# Designing a minibinder for an ATP synthase C subunit

The target is the ATP synthase C subunit from Desulfurobacteriaceae, possibly just one domain of it. The site is mostly helical, with some loops, and mixes nonpolar and charged side chains.

Target sequence: MLIRTASLGRLNAVCRSIISNLLGTELLRKLVKTGSLKEVSQILKGTSYSKFIIGSSKSKLLKGINDYFYYLLNKLYKIYPLEELKEFFLVRDRGIVLEKVLKNKELKNFGLVYADFLNVITVFKYRIIEGLSVEKVAPYLFTKGSLKNLLPQMLRASSLKELSRVLPFPKEPKSYGEFRKEIFLFHVSSLRKLLLGYPFKPVISFVILRLKEIEKMNLTAIIEGISGNFNREEIEEMIVDIS

Starting binder, 74 residues: MSEDFYRRERELQTAIAETDAIVKDLERRLAAALRRDPAGTTPETKRLAAALNENQRKLGYLEIELSWHYVAHD

Predicted complex (target, then binder):
Amino acid sequence: MLIRTASLGRLNAVCRSIISNLLGTELLRKLVKTGSLKEVSQILKGTSYSKFIIGSSKSKLLKGINDYFYYLLNKLYKIYPLEELKEFFLVRDRGIVLEKVLKNKELKNFGLVYADFLNVITVFKYRIIEGLSVEKVAPYLFTKGSLKNLLPQMLRASSLKELSRVLPFPKEPKSYGEFRKEIFLFHVSSLRKLLLGYPFKPVISFVILRLKEIEKMNLTAIIEGISGNFNREEIEEMIVDIS
Amino acid sequence: MSEDFYRRERELQTAIAETDAIVKDLERRLAAALRRDPAGTTPETKRLAAALNENQRKLGYLEIELSWHYVAHD
Repeated sequence: MLIRTASLGRLNAVCRSIISNLLGTELLRKLVKTGSLKEVSQILKGTSYSKFIIGSSKSKLLKGINDYFYYLLNKLYKIYPLEELKEFFLVRDRGIVLEKVLKNKELKNFGLVYADFLNVITVFKYRIIEGLSVEKVAPYLFTKGSLKNLLPQMLRASSLKELSRVLPFPKEPKSYGEFRKEIFLFHVSSLRKLLLGYPFKPVISFVILRLKEIEKMNLTAIIEGISGNFNREEIEEMIVDIS
Repeated sequence: MSEDFYRRERELQTAIAETDAIVKDLERRLAAALRRDPAGTTPETKRLAAALNENQRKLGYLEIELSWHYVAHD
């Protein structure tokens, strides 16, 4: 009991430090503005990424971003060992691991947030983009989460406009890209709600690593966008604010 | 859904590898054309530069899509 309480205190302190170092929208826009991987490298060296940025090539930047993520995963695991943490973030088949997360009452709320995200992504991808029938998509939805009562309406939606009306998004998206961004923004909002209240809960490591995973997605979009000669506006549309 | 995840992953990885090979070939061909035409004014050099830019953009879209695929796990 006392050993577990001390480990949770340490976990919370480290996770709060990681949150304070999340790259805000202002910094991400600065990276996009540079249009230069050399300048991206220099700016990232001034952040918590500094020890992992060993060069300015696309491959070195992406490797450094990945290495920092897995360094944090390993650090949090050493402070408070949860096999579900490694399994969830290290394996590619998260569906099986999601059930394990849902069965652990200390982690269940993260599992429900992730199930909501997967359900929205699944409907968007297969009902709206690919046009598959309700009957083909319905078996892949999780009947759990805060959106569970909306699942029939989500499934019946046959257009982006119809689906956006069902979901609790703050604004109606006008494109597939904007809709994907709103899905991630809803997910981030849900993740951050899990940080409220009692601070000594092991689910915080899942929330933090998921936020860092989305930050890694943002940095990848910036680095690949600059390398692919995307203009500033194109790259900025891909960025999900996690702050 | 796991089988669909891995199938889409392989499709994206294949498209990335094919596009990367095209980019590298165009880089070599453009470099050779620029040695013959340092100002970059001939139709051949302009065509190669445009094709390179198009394929660099395609590669960027594919890499970003793969990144989203891993983060969304669909």

Every structure and outcome here is a prediction, and none rests on a binding experiment.

Changes always refer to the binder, and each mutant is built from, and compared with, the best design so far.

## M1->V/E9->L/R57->Y/Y61->T

Problem: What happens when the N-terminus and both helices change together?

Solution: The mutant scores far below the starting design and cannot be placed reliably. It gives up two salt bridges, E9 to target R92 and R57 to target E234. That may be the cost, but four simultaneous changes obscure the cause.

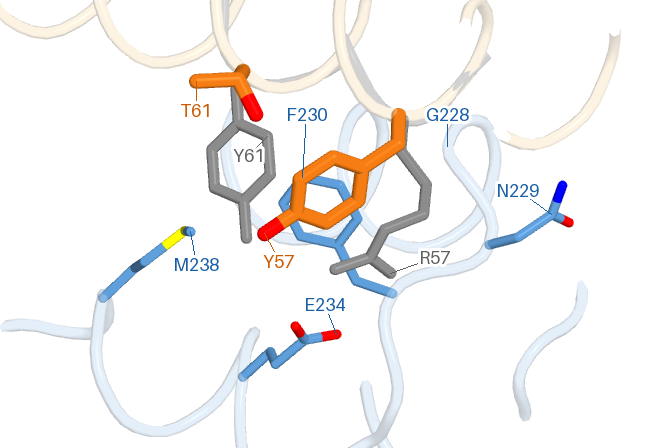
R57->Y/Y61->T overlaid on the earlier pose near target N229, F230 and E234, with old side chains gray, new ones orange and target residues blue. Each close-up shows one of several predicted models, with close polar atoms joined by dashes; the text counts only contacts that most of the models share.

## A72->L

Problem: How does a larger side chain fare late in helix 2?

Solution: The predicted effect is negative. Alanine rests against target F117 and I121, and leucine also reaches F184. Despite the extra contact, this spot may be too tight for it.

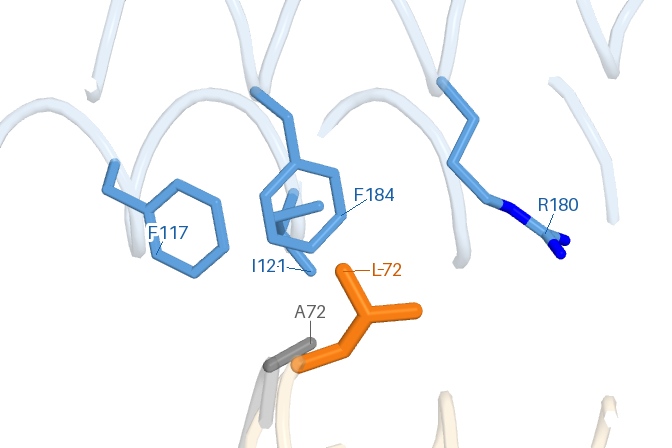
A72->L beside target F117, I121 and F184.

## M1->F/D4->E/E9->V/L59->F

Problem: What do two phenylalanines, a longer acid and a valine do?

Solution: This mutant is expected to be a much weaker binder, and its pose is uncertain. Previously, M1 and D4 both met target Y126, while L59 only grazed target K58. Valine cannot keep E9's salt bridge, one possible cause among several.

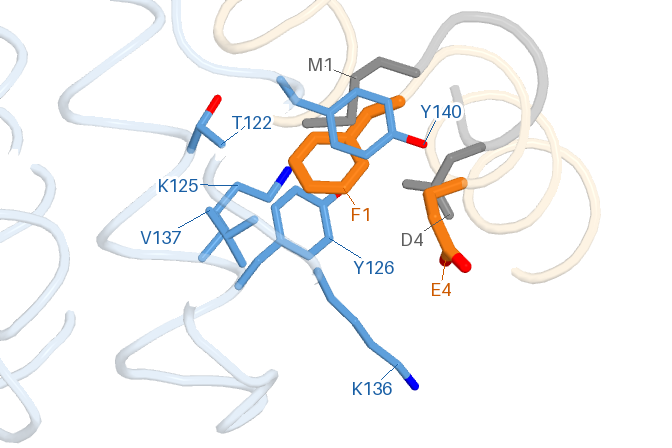
M1->F/D4->E near target T122, Y126 and Y140.

## I64->Y/V71->R

Problem: What follows from enlarging two nonpolar residues of helix 2?

Solution: The mutant is far inferior by the score, with no dependable pose. I64 had nestled against target A221, E224, F230 and M238, and V71 against target F184 and M217. Added bulk and polarity probably suit these largely greasy surfaces poorly.

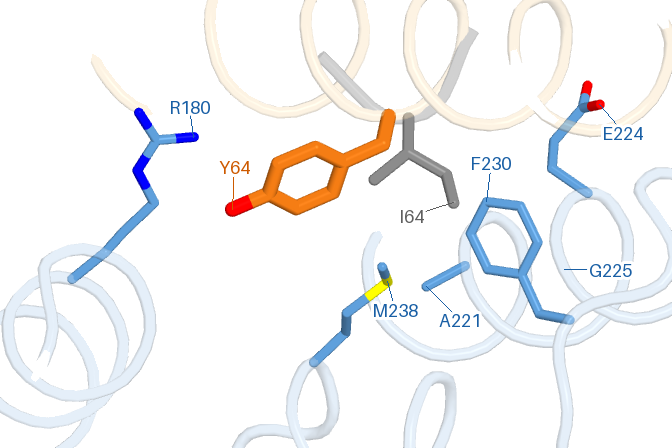
I64->Y overlaid on the earlier pose near target A221, F230 and M238.

## E9->R/Q56->M

Problem: How do a charge reversal and a methionine fare together?

Solution: The predicted effect is strongly negative. Position 9 now puts a positive charge beside target R92, its former salt-bridge partner. M56 merely brushes target N229, to which glutamine hydrogen-bonded. Either loss could matter.

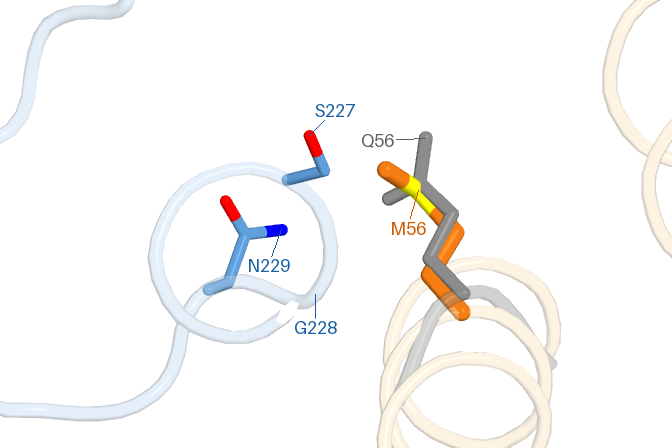
Q56->M beside target S227, G228 and N229.

## V71->E

Problem: What does an acid do at position 71?

Solution: It scores far below the starting design. Glutamate forms a salt bridge with target R210, but lies near the target's negative E213 and loses valine's packing against M217. Nonpolar contact seems worth more here than an ion pair.

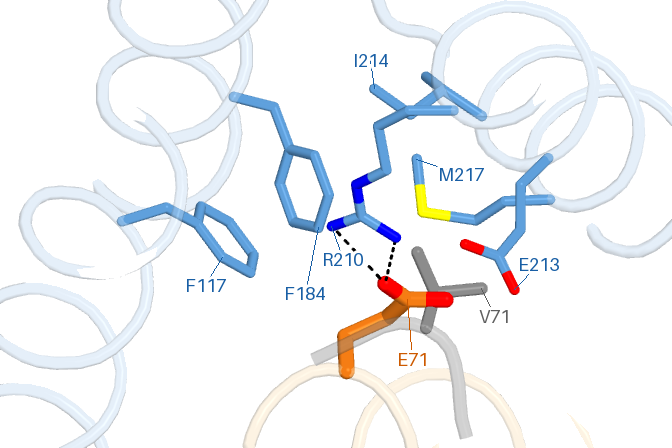
V71->E among target F184, R210, E213 and M217.

## H73->A

Problem: What comes of trimming a side chain in the C-terminal loop?

Solution: The mutant is expected to be a stronger binder and becomes the best design so far. Alanine still touches target R94 but lacks histidine's hydrogen bond to it, and D4 loses its bond to target Y126. These contacts do not explain the gain.

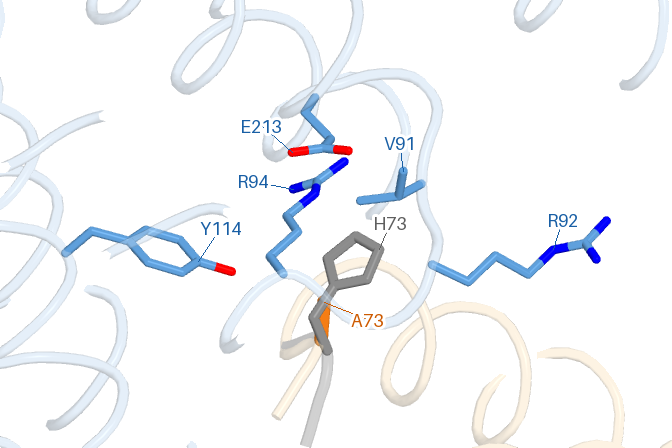
H73->A beside target R92 and R94.

## S67->D

Problem: How does aspartate fare at position 67 of helix 2?

Solution: The predicted effect is sharply negative, and no trustworthy pose emerges. Serine had sat against target T220. With no new contacts to inspect, the reason stays open.

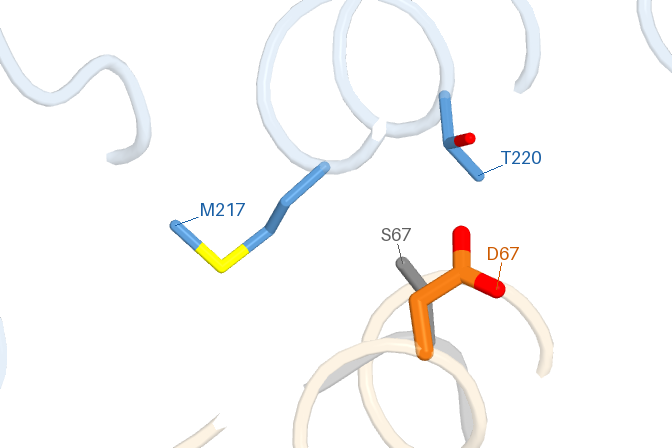
S67->D overlaid on the earlier pose near target M217 and T220.

## Y61->I/Y70->F

Problem: What happens when two tyrosines become fully nonpolar?

Solution: The mutant is inferior by the score. Both positions keep their partners, target F230 and R92 respectively. The cost may be indirect: R57 loses its hydrogen bond to the backbone of target N229, and E65 its salt bridge with target R180.

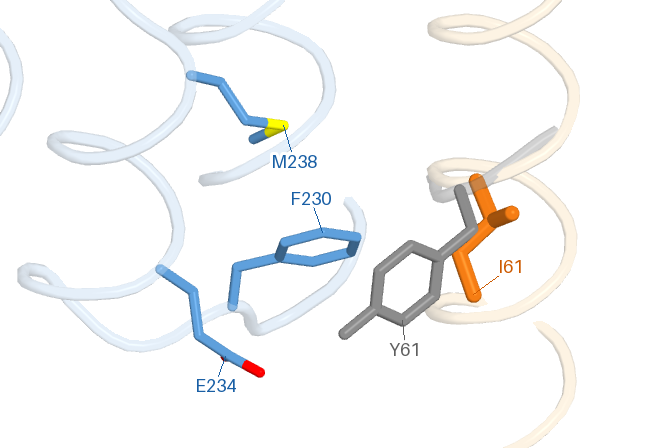
Y61->I near target F230, E234 and M238.

## S2->R/G60->A/Y61->K/E63->R

Problem: What do three basic residues and an alanine bring?

Solution: The mutant scores above the best design so far, and all four changes are kept. R2 replaces a hydrogen bond to target D93 with a salt bridge and reaches I96. A60, a better helix former than glycine, settles against target F230, which K61 now only skims. R63 removes a like-charge pairing with target E224 but creates one with target K58. The credit cannot be divided.

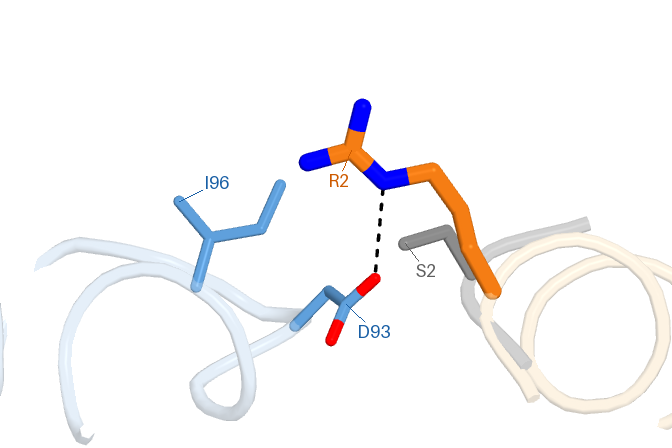
S2->R beside target D93 and I96.

## D4->N/E65->D/A72->L/D74->E

Problem: How do three conservative changes fare alongside leucine at 72?

Solution: A much weaker binder is expected. The salt bridges from D4 to target K136 and from E65 to target R180 disappear, while E74 keeps the one to target K125. L72, unfavorable alone, again reaches target F184 and may contribute.

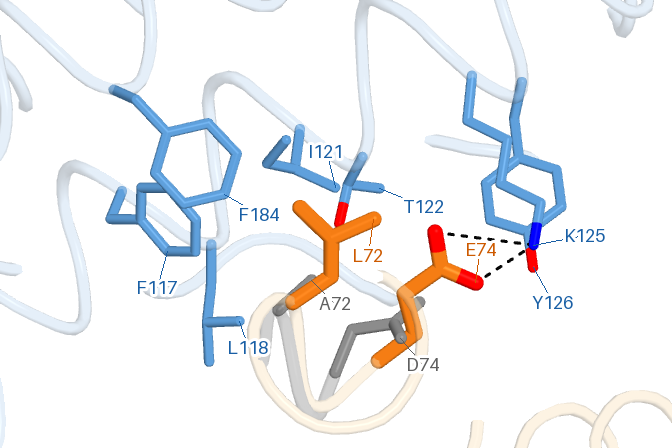
D74->E/A72->L near target F117, I121, K125 and F184.

## A73->S

Problem: What does a hydroxyl do at loop position 73?

Solution: The predicted effect is neutral, so alanine stays. Serine still meets target R94 and adds hydrogen bonds involving target R92 and Y114. Meanwhile, H69 and D74 lose their polar links to target K125, perhaps cancelling the benefit.

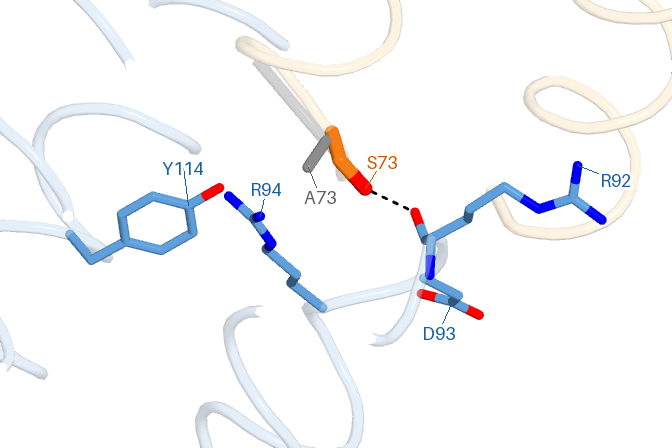
A73->S near target R92, R94 and Y114.

## S67->D/D74->L

Problem: What if aspartate at 67 is paired with a C-terminal leucine?

Solution: The mutant is superior by the score, and both changes carry forward. D67 rests against target T220, as serine did. L74 trades polar bonds to target K125 and Y126 for glancing contacts, including L118 and T122, while D4 gains a hydrogen bond to target Y140. S67->D alone scored poorly in an earlier design, so its effect seems to depend on context.

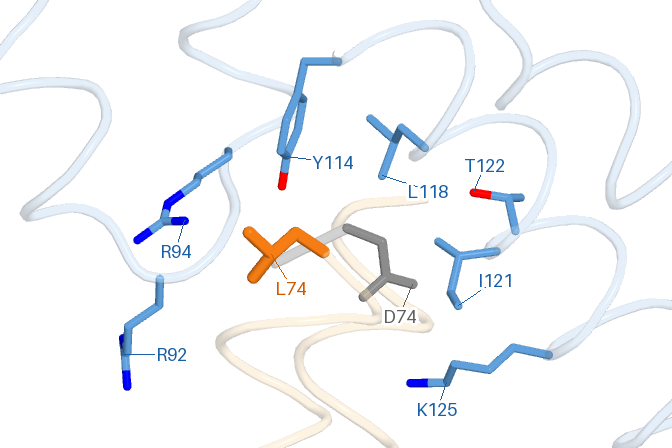
D74->L near target R94, L118, T122 and K125.

## M1->H/Y6->E

Problem: How does the binder take two more polar residues near its N-terminus?

Solution: It scores about level with the best design so far, and neither change is kept. H1 lies against target Y126 and Y140, without methionine's backbone hydrogen bond to Y140. E6 has no stable partner, but tyrosine only grazed target R92, D93 and I96, so there was probably little to lose.

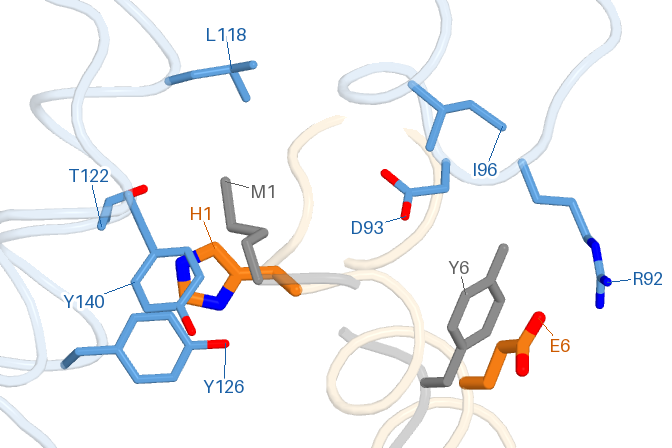
M1->H/Y6->E near target R92, I96, Y126 and Y140.

## L74->F

Problem: What does an aromatic ring do at the C-terminus?

Solution: Predicted binding is essentially unchanged, and leucine remains. Phenylalanine makes a firmer contact with target L118, but a mobile chain end may gain little from it.

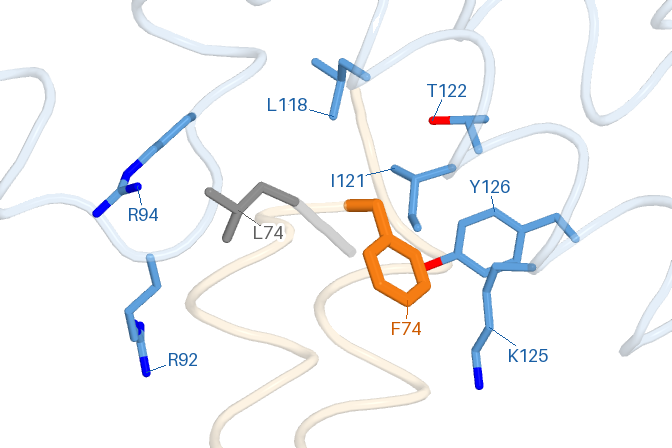
L74->F near target L118, I121 and T122.

## E9->D

Problem: What follows from shortening this acid in helix 1?

Solution: The mutant is comparable by the score, and glutamate stays. Aspartate loses the packing against target R92 but keeps the salt bridge, suggesting that charge matters more than length.

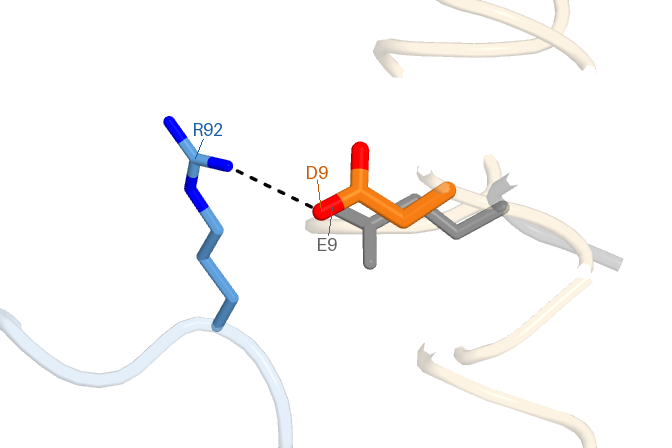
E9->D beside target R92.

## What this target wants from a binder

The best design overall carries S2->R/G60->A/Y61->K/E63->R/S67->D/H73->A/D74->L. It scores far above the start, and its interface is predicted with confidence.

Final sequence: MREDFYRRERELQTAIAETDAIVKDLERRLAAALRRDPAGTTPETKRLAAALNENQRKLAKLRIELDWHYVAAL

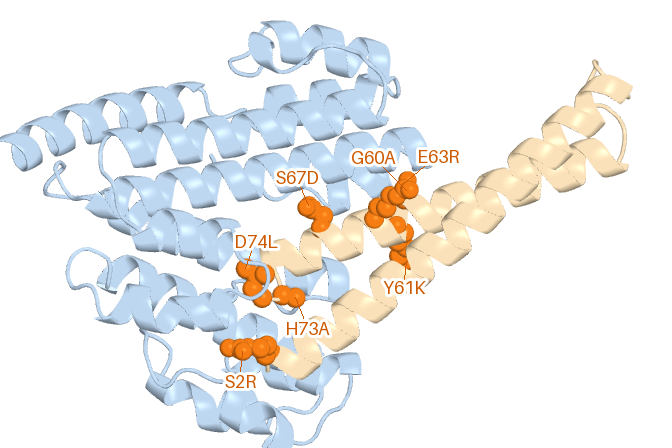
The final complex, with the target pale blue, the binder pale orange and side chains that differ from the start as orange spheres.

The predictions favor a nonpolar face on the binder's helix 2: I64 against target A221 and M238, V71 against target F184 and M217, and a small A72 against target F117 and I121. W68, never varied, meets target R180, M217 and M238.

Around this face, they favor an acid at binder position 9 for target R92, and polar Q56 and R57 for target N229 and E234, though much of that evidence comes from combined changes. Alanine or serine suits binder position 73, and leucine or phenylalanine suits 74.

The predictions argue against charge at 71, leucine at 72 and, less certainly, tyrosine at 64. Aspartate at 67 appears acceptable only in some settings, and an extra contact does not by itself mean stronger predicted binding.